Q: Which surface of the target does this minibinder cover?

A: The target is flavodoxin from Natranaerobius trueperi, and the modelled site spans parts of its helices, strands and loops. The structures are computed, and every effect on binding described here rests on a calculation rather than an experiment.

Q: Here is the target: MNLIITREGGNKVKSSEILVVYYSLEGNTELISTMLRDKLNCDLLKIEPQKKERKGTLSKYIWGGKQVFLKEEPELKPYTLNPEDYQFLFIGTPVWAGSYTPPIRTFLKKHAIKEKEIALFCCQKGHSVSTLDSLETLLSKDNNNVLHKGDFYEPNSKYLYDVRKQVETYIRNVITKTTIKNFSY

And here is the 63-residue starting binder: RRRRRRRRRRRRELERLLRRVERQLRRARRRARSGGGSSRSVRRRIARLTFVIILLAIELSSI

Co-folded model of the target and the binder:
Amino acid sequence: MNLIITREGGNKVKSSEILVVYYSLEGNTELISTMLRDKLNCDLLKIEPQKKERKGTLSKYIWGGKQVFLKEEPELKPYTLNPEDYQFLFIGTPVWAGSYTPPIRTFLKKHAIKEKEIALFCCQKGHSVSTLDSLETLLSKDNNNVLHKGDFYEPNSKYLYDVRKQVETYIRNVITKTTIKNFSY
Amino acid sequence: RRRRRRRRRRRRELERLLRRVERQLRRARRRARSGGGSSRSVRRRIARLTFVIILLAIELSSI
Repeated sequence: MNLIITREGGNKVKSSEILVVYYSLEGNTELISTMLRDKLNCDLLKIEPQKKERKGTLSKYIWGGKQVFLKEEPELKPYTLNPEDYQFLFIGTPVWAGSYTPPIRTFLKKHAIKEKEIALFCCQKGHSVSTLDSLETLLSKDNNNVLHKGDFYEPNSKYLYDVRKQVETYIRNVITKTTIKNFSY
Repeated sequence: RRRRRRRRRRRRELERLLRRVERQLRRARRRARSGGGSSRSVRRRIARLTFVIILLAIELSSI
């Protein structure tokens, strides 16, 4: 089944069991997601709402003011990757008013994400902290195991080298938390 | 100099962990064959151990 377990294939193995899924409005989450994909050599799924954002002024009113509802479930543009086919999901979202975003809500309701290993990440501009806890609570209801949660502050405003180091640290933390759990007998 | 030493230490740590996880996966797969092997708990453990091996292999290849 998963041939990547062999030591001979390890250094050139595609991570066919890993998917990075994200929504991004301003490119911050996309930057982190792209770096994860490159480091993990895995599949990448960008989700987008079917209805595009409105023009700047009207869009700010609708998105800025109405995004506090956060319970909206917009239709998504079609995609072909099925998250149910993967053992591990990295799920990334911007932080809007301290919460995750409606496109991510639709995605999570659209798919039977159950019994998966999950790592979460978000990009924020000063609204920490409970966003990923809310996602963890939601995902845990379906027996998913959320191994790690990572918070990236405005990565687009930083030197790319520093962002890459943060992503490397995030990946190491995922590995560490996974291995600690497996050795805790 | 200091970075080179840290990379060698990191590589040895990851290799040790990989061997431990591979043993646990082999043990879990034997348990799955010998009896109540299709339980959700056993399948989840096999999936988790497989995932750890994938991530460790990726990290090792990047060092």

Each round alters the template, the best design so far. What does E22Q+R44Q do?

A: Binder E22 lies in helix 1 and R44 in helix 2. Neither has known contacts, because the starting design cannot be placed reliably on the target. Predicted binding is essentially unchanged, and the placement stays uncertain.

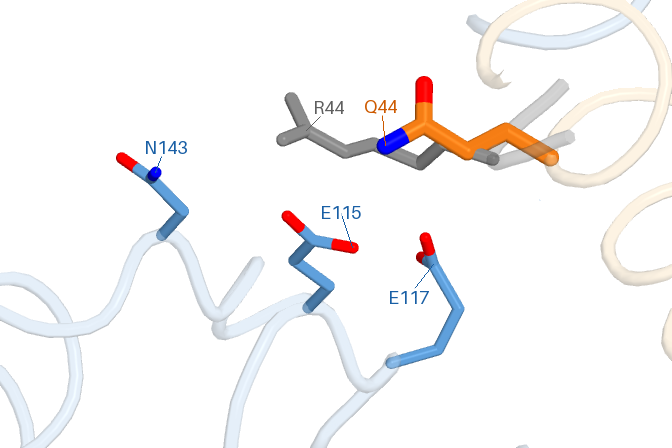
R44Q is shown with target E115, E117 and N143, the old side chain in gray, the new one in orange and target residues in blue. Each close-up shows one of several predicted models, with close polar atoms joined by dashes; the discussion ignores those that don't recur across predictions.

Q: What about R44Q+I58V?

A: Both positions are in helix 2, without established partners. The variant ranks about level with the template and still has no dependable binding mode, so neither substitution is kept.

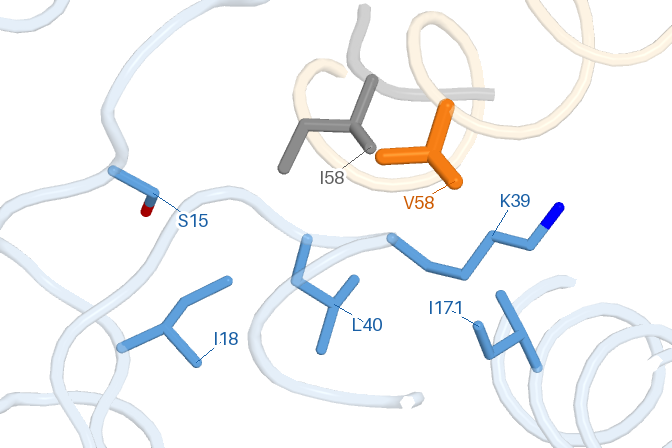
I58V is shown with target S15, I18, K39, L40 and I171.

Q: And I63L?

A: I63 ends the binder in a loop, its contacts unknown. Exchanging it for its isomer makes no appreciable difference to the ranking or the uncertainty, and the template stays.

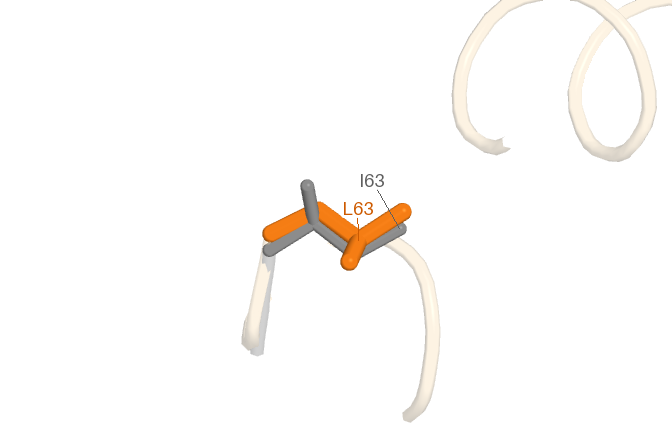
I63L is shown with the old binder laid onto the new pose, with no target residue near enough to draw.

Q: What happens with T50L?

A: T50, in helix 2, has no assignable partner either. The variant scores about the same and is set aside. Added hydrophobicity here does not settle where this binder sits.

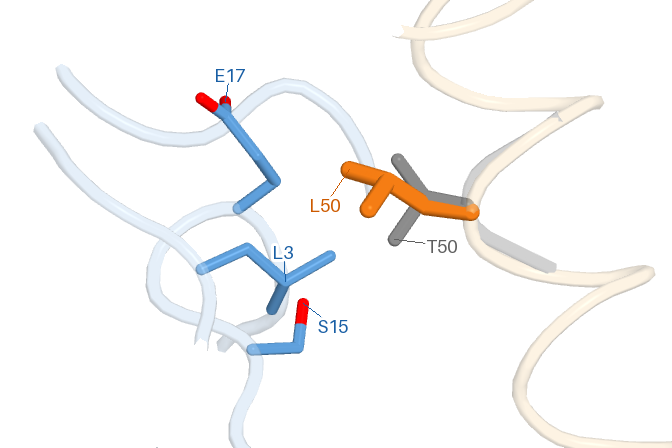
T50L is shown with target L3, S15 and E17, the old binder laid onto the new pose.

Q: How does R44Q+A47N fare?

A: Neither helix 2 residue has defined contacts beforehand. The pair ranks far higher and becomes the template. The binder now has a definite position: Q44 hydrogen-bonds to the backbone of target N143, and N47 rests against target Q87 and E117. Neutral amides plausibly suit this polar patch. R44Q brings no gain in its earlier pairings, which points to N47 or the combination, but A47N is not tested alone.

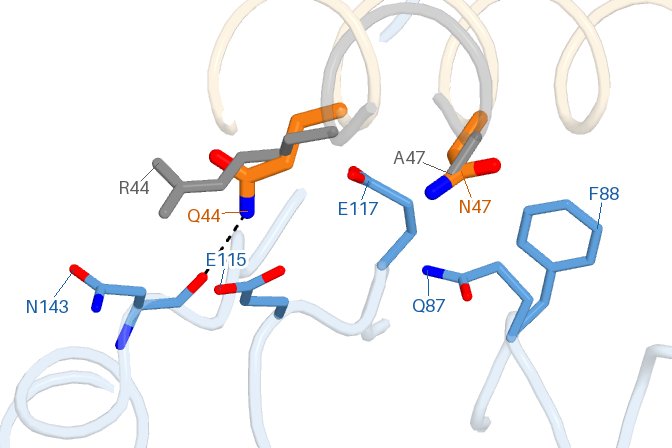
R44Q+A47N is shown with target Q87, F88, E115, E117 and N143.

Q: What does V21E+I54W do to that template?

A: V21 in helix 1 grazes target F183, while I54 in helix 2 lies against target F88. Predicted binding is reduced, so the pair is dropped. E21 meets target T179 and hydrogen-bonds to target N182, W54 turns to target L3, V13 and I18, and binder L17 and Q24 lose their contacts with target T179 and F183. The bulky indole or the new charge may disturb the fit.

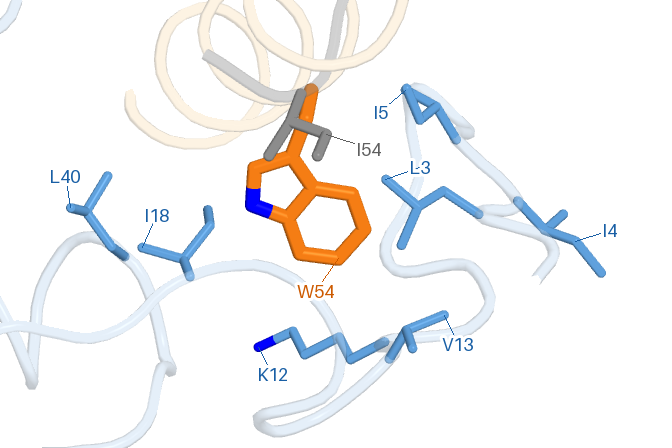
I54W is shown with target residues including L3, V13, I18 and L40.

Q: And N47R+I58S?

A: N47 touches target Q87 and E117, and I58 touches target L40. This is a poorer predicted binder, and the template stands. R47 reaches target F88 and forms a salt bridge with target E117; S58 stays against target L40 and hydrogen-bonds to its backbone. However, binder R40 loses target E115 and N143. The new polar bonds may not repay the lost packing and the cost of shedding water.

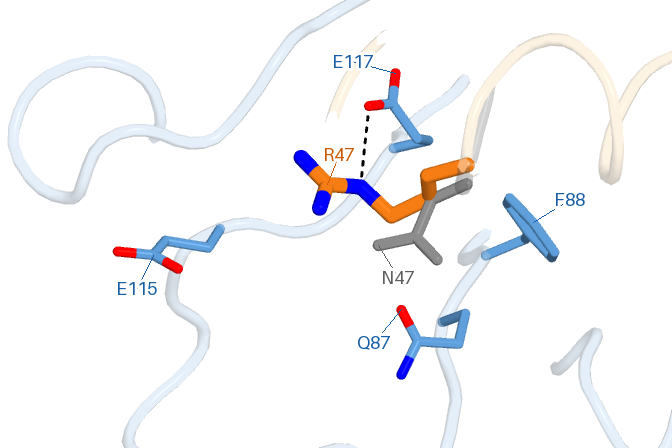
N47R is shown with target Q87, F88, E115 and E117.

Q: What comes of V52I?

A: V52, in helix 2, sits against target T178. Predicted binding is about the same, and valine stays. Isoleucine meets the same threonine, so its extra carbon apparently adds little.

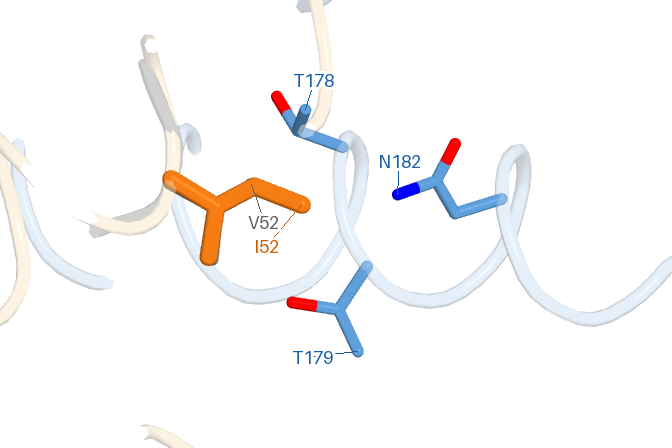
V52I is shown with target T178, T179 and N182.

Q: How about I54F+A57N?

A: I54 contacts target F88, whereas A57, also in helix 2, has no consistent partner. The variant scores above the template and replaces it. The binder shifts, with F54 against target I18 and L40, while N57 still has no lasting contact. Binder Q44 gains target E115, and binder L55 and E59 gain target I171, although binder T50 and F51 lose target F88 and V174, respectively. A phenyl ring may fit this aliphatic patch better than the larger indole, but neither is tested alone.

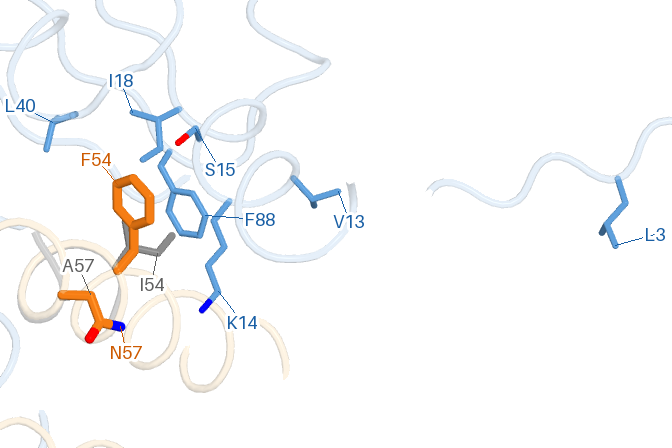
I54F+A57N is shown with target residues including V13, I18, L40 and F88.

Q: What is the effect of Q24L+F51V?

A: Q24 in helix 1 leans on target F183, and F51 in helix 2 nestles among target I18, F88, F90 and L147. The variant ranks far lower and is discarded. It can no longer be placed reliably. Valine is probably too small to fill that hydrophobic cluster, though Q24L may contribute.

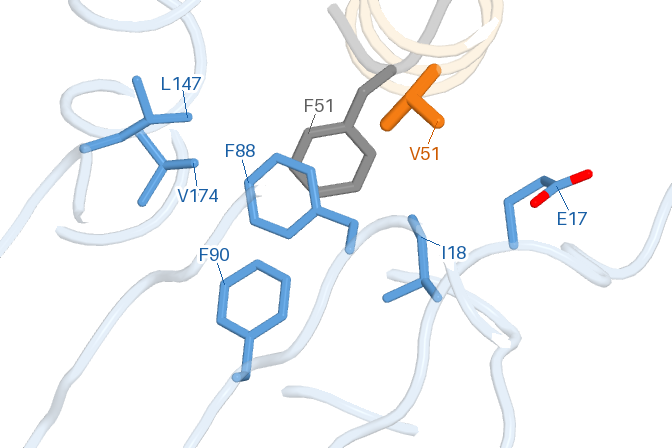
F51V is shown with target residues including I18, F88, F90 and L147.

Q: And R45T+N47M?

A: R45 in helix 2 hydrogen-bonds to the backbone of target N182, and N47 now lies against target Q87 and F88. Predicted binding is greatly reduced, leaving the template in place. T45 touches target F183 instead, and M47 keeps the asparagine's neighbours. Binder R48 gains a salt bridge to target E117, but target E115 loses its salt bridge with binder R43 and its contact with binder Q44. Disruption of these polar contacts could explain the drop, with either substitution responsible.

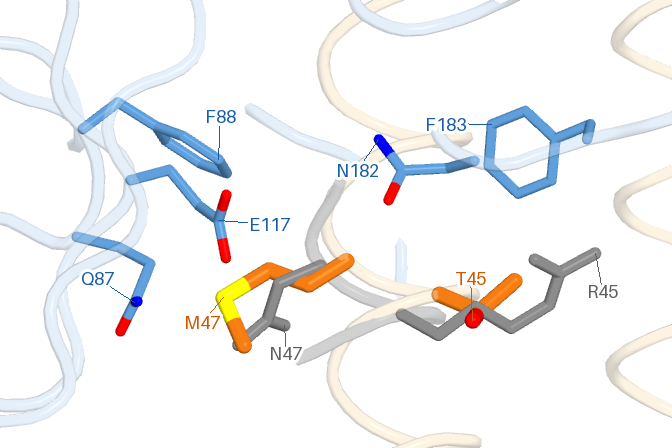
R45T+N47M is shown with target Q87, F88, E117, N182 and F183.

Q: Where does L17F+R45A land?

A: L17 in helix 1 contacts target T179, and R45 has its bond to the backbone of target N182. The pair scores far below the template and is not kept. Neither new residue holds a steady contact, and binder Q44 again loses target E115. Giving up both attachments to the same target helix may be the cause.

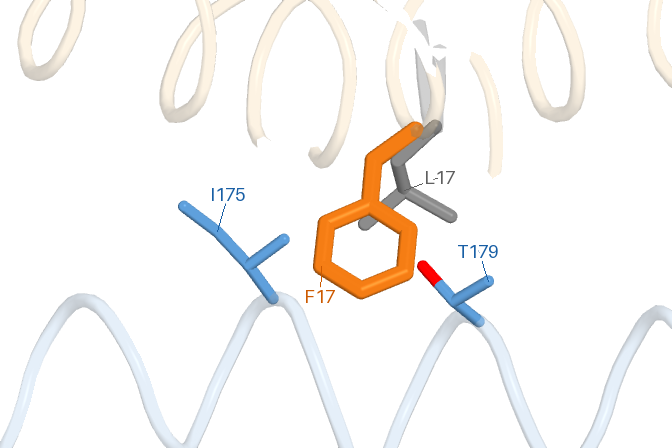
L17F is shown with target I175 and T179.

Q: What about Q24R+R48E?

A: Q24 touches target F183. R48, in helix 2, stretches along target E117, L147, T178 and N182, hydrogen-bonding to the last. The variant is expected to be a much weaker binder and is dropped. No trustworthy placement remains. Reversing the charge beside target E117 probably causes repulsion, although Q24 also changes, as it does in the other round that loses the placement.

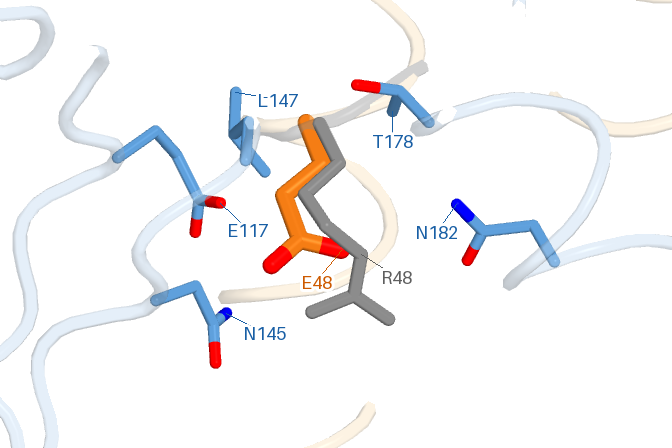
R48E is shown with target E117, N145, L147, T178 and N182, the variant laid onto the earlier design's pose.

Q: What does T50L do on the present template?

A: T50 has no persistent target contact here. Predicted binding is improved, and this becomes the template. L50 only brushes the target loop at R7, G10, N11, K12 and V13. Binder R45 and L49 gain packing against target N182, while binder E59 loses target I171. The gain belongs to this one substitution, though it may act partly through those adjustments. Its lack of effect on the starting design suggests that it needs an already seated binder.

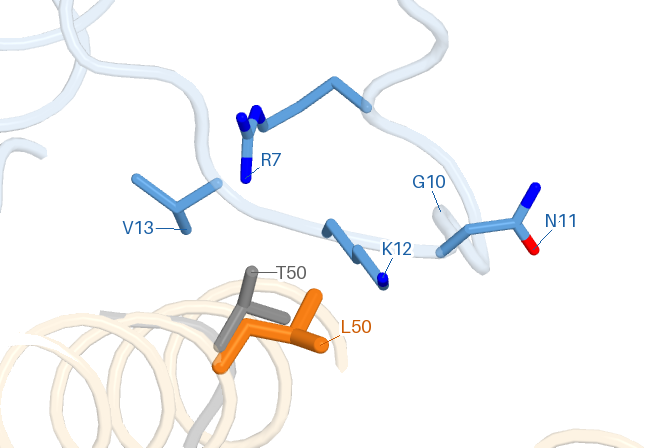
T50L is shown with target R7, G10, N11, K12 and V13.

Q: How does L17Q+R45T compare?

A: L17 now just skims target I175 and T179, while R45 lies against target N182 and hydrogen-bonds to it. The variant ranks about level, so the template is retained. Q17 lightly touches target I175 and T176, and T45 moves to target F183. Binder R48 loses its hydrogen bond to target N182, but binder F54 gains packing on target L40, perhaps compensating. R45 thus looks replaceable here, which casts suspicion on N47M and L17F in the earlier pairs, though the template differs.

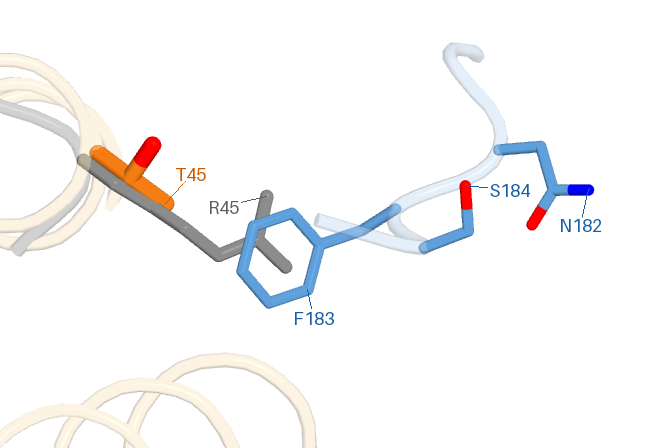
R45T is shown with target N182, F183 and S184.

Q: And L17Q+I58V?

A: L17 has only its glancing contacts, and I58 rests on target K39 and L40. Predicted binding is practically unchanged, and the pair is not adopted. Q17 grazes target I175, V58 keeps the same partners, and binder Q44 gains a hydrogen bond to target E117. A smaller hydrophobic side chain seems sufficient at binder position 58.

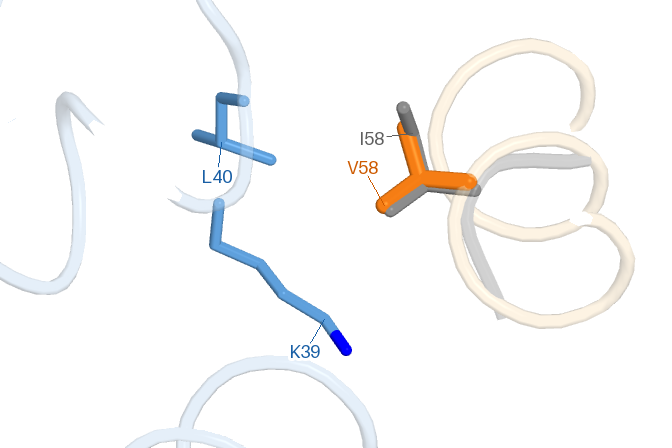
I58V is shown with target K39 and L40.

Q: Which design is best overall?

A: It carries R44Q+A47N+T50L+I54F+A57N and ranks far higher than the start, with a confidently predicted interface.

Its sequence is: RRRRRRRRRRRRELERLLRRVERQLRRARRRARSGGGSSRSVRQRINRLLFVIFLLNIELSSI

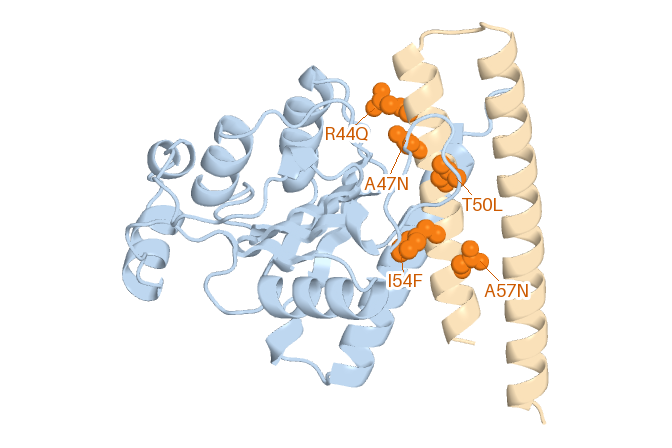
The whole final complex is shown with the target in pale blue, the binder in pale orange and side chains that differ from the start as orange spheres.

Q: So what does this target want from a binder?

A: The predictions favor a hydrophobic face on helix 2 with polar residues at either end. Binder F51 sits among target I18, F88, F90 and L147, and binder F54 ends up against target V13, S15 and I18. Leucine is favored at binder position 50. Aliphatic binder residues V52, L55 and L56 cover the target helix from I171 to T178, and isoleucine or valine serves at both 52 and 58.

Around that face, the favored binder has amides at 44 and 47, near target N143 and Q87, and arginine at 48, beside target E117. Binder R43 and E59 form salt bridges with target E115 and R172, respectively, and binder R20 and Q24 in helix 1 cover target F183.

On the evidence of paired substitutions only, the predictions argue against a binder with a small residue at 51, an acid at 48, tryptophan at 54, serine at 58, a long side chain at 47, phenylalanine at 17, or leucine or arginine at 24. They favor keeping the hydrophobic face and its polar border intact together, since a new hydrogen bond or salt bridge does not by itself ensure better predicted binding.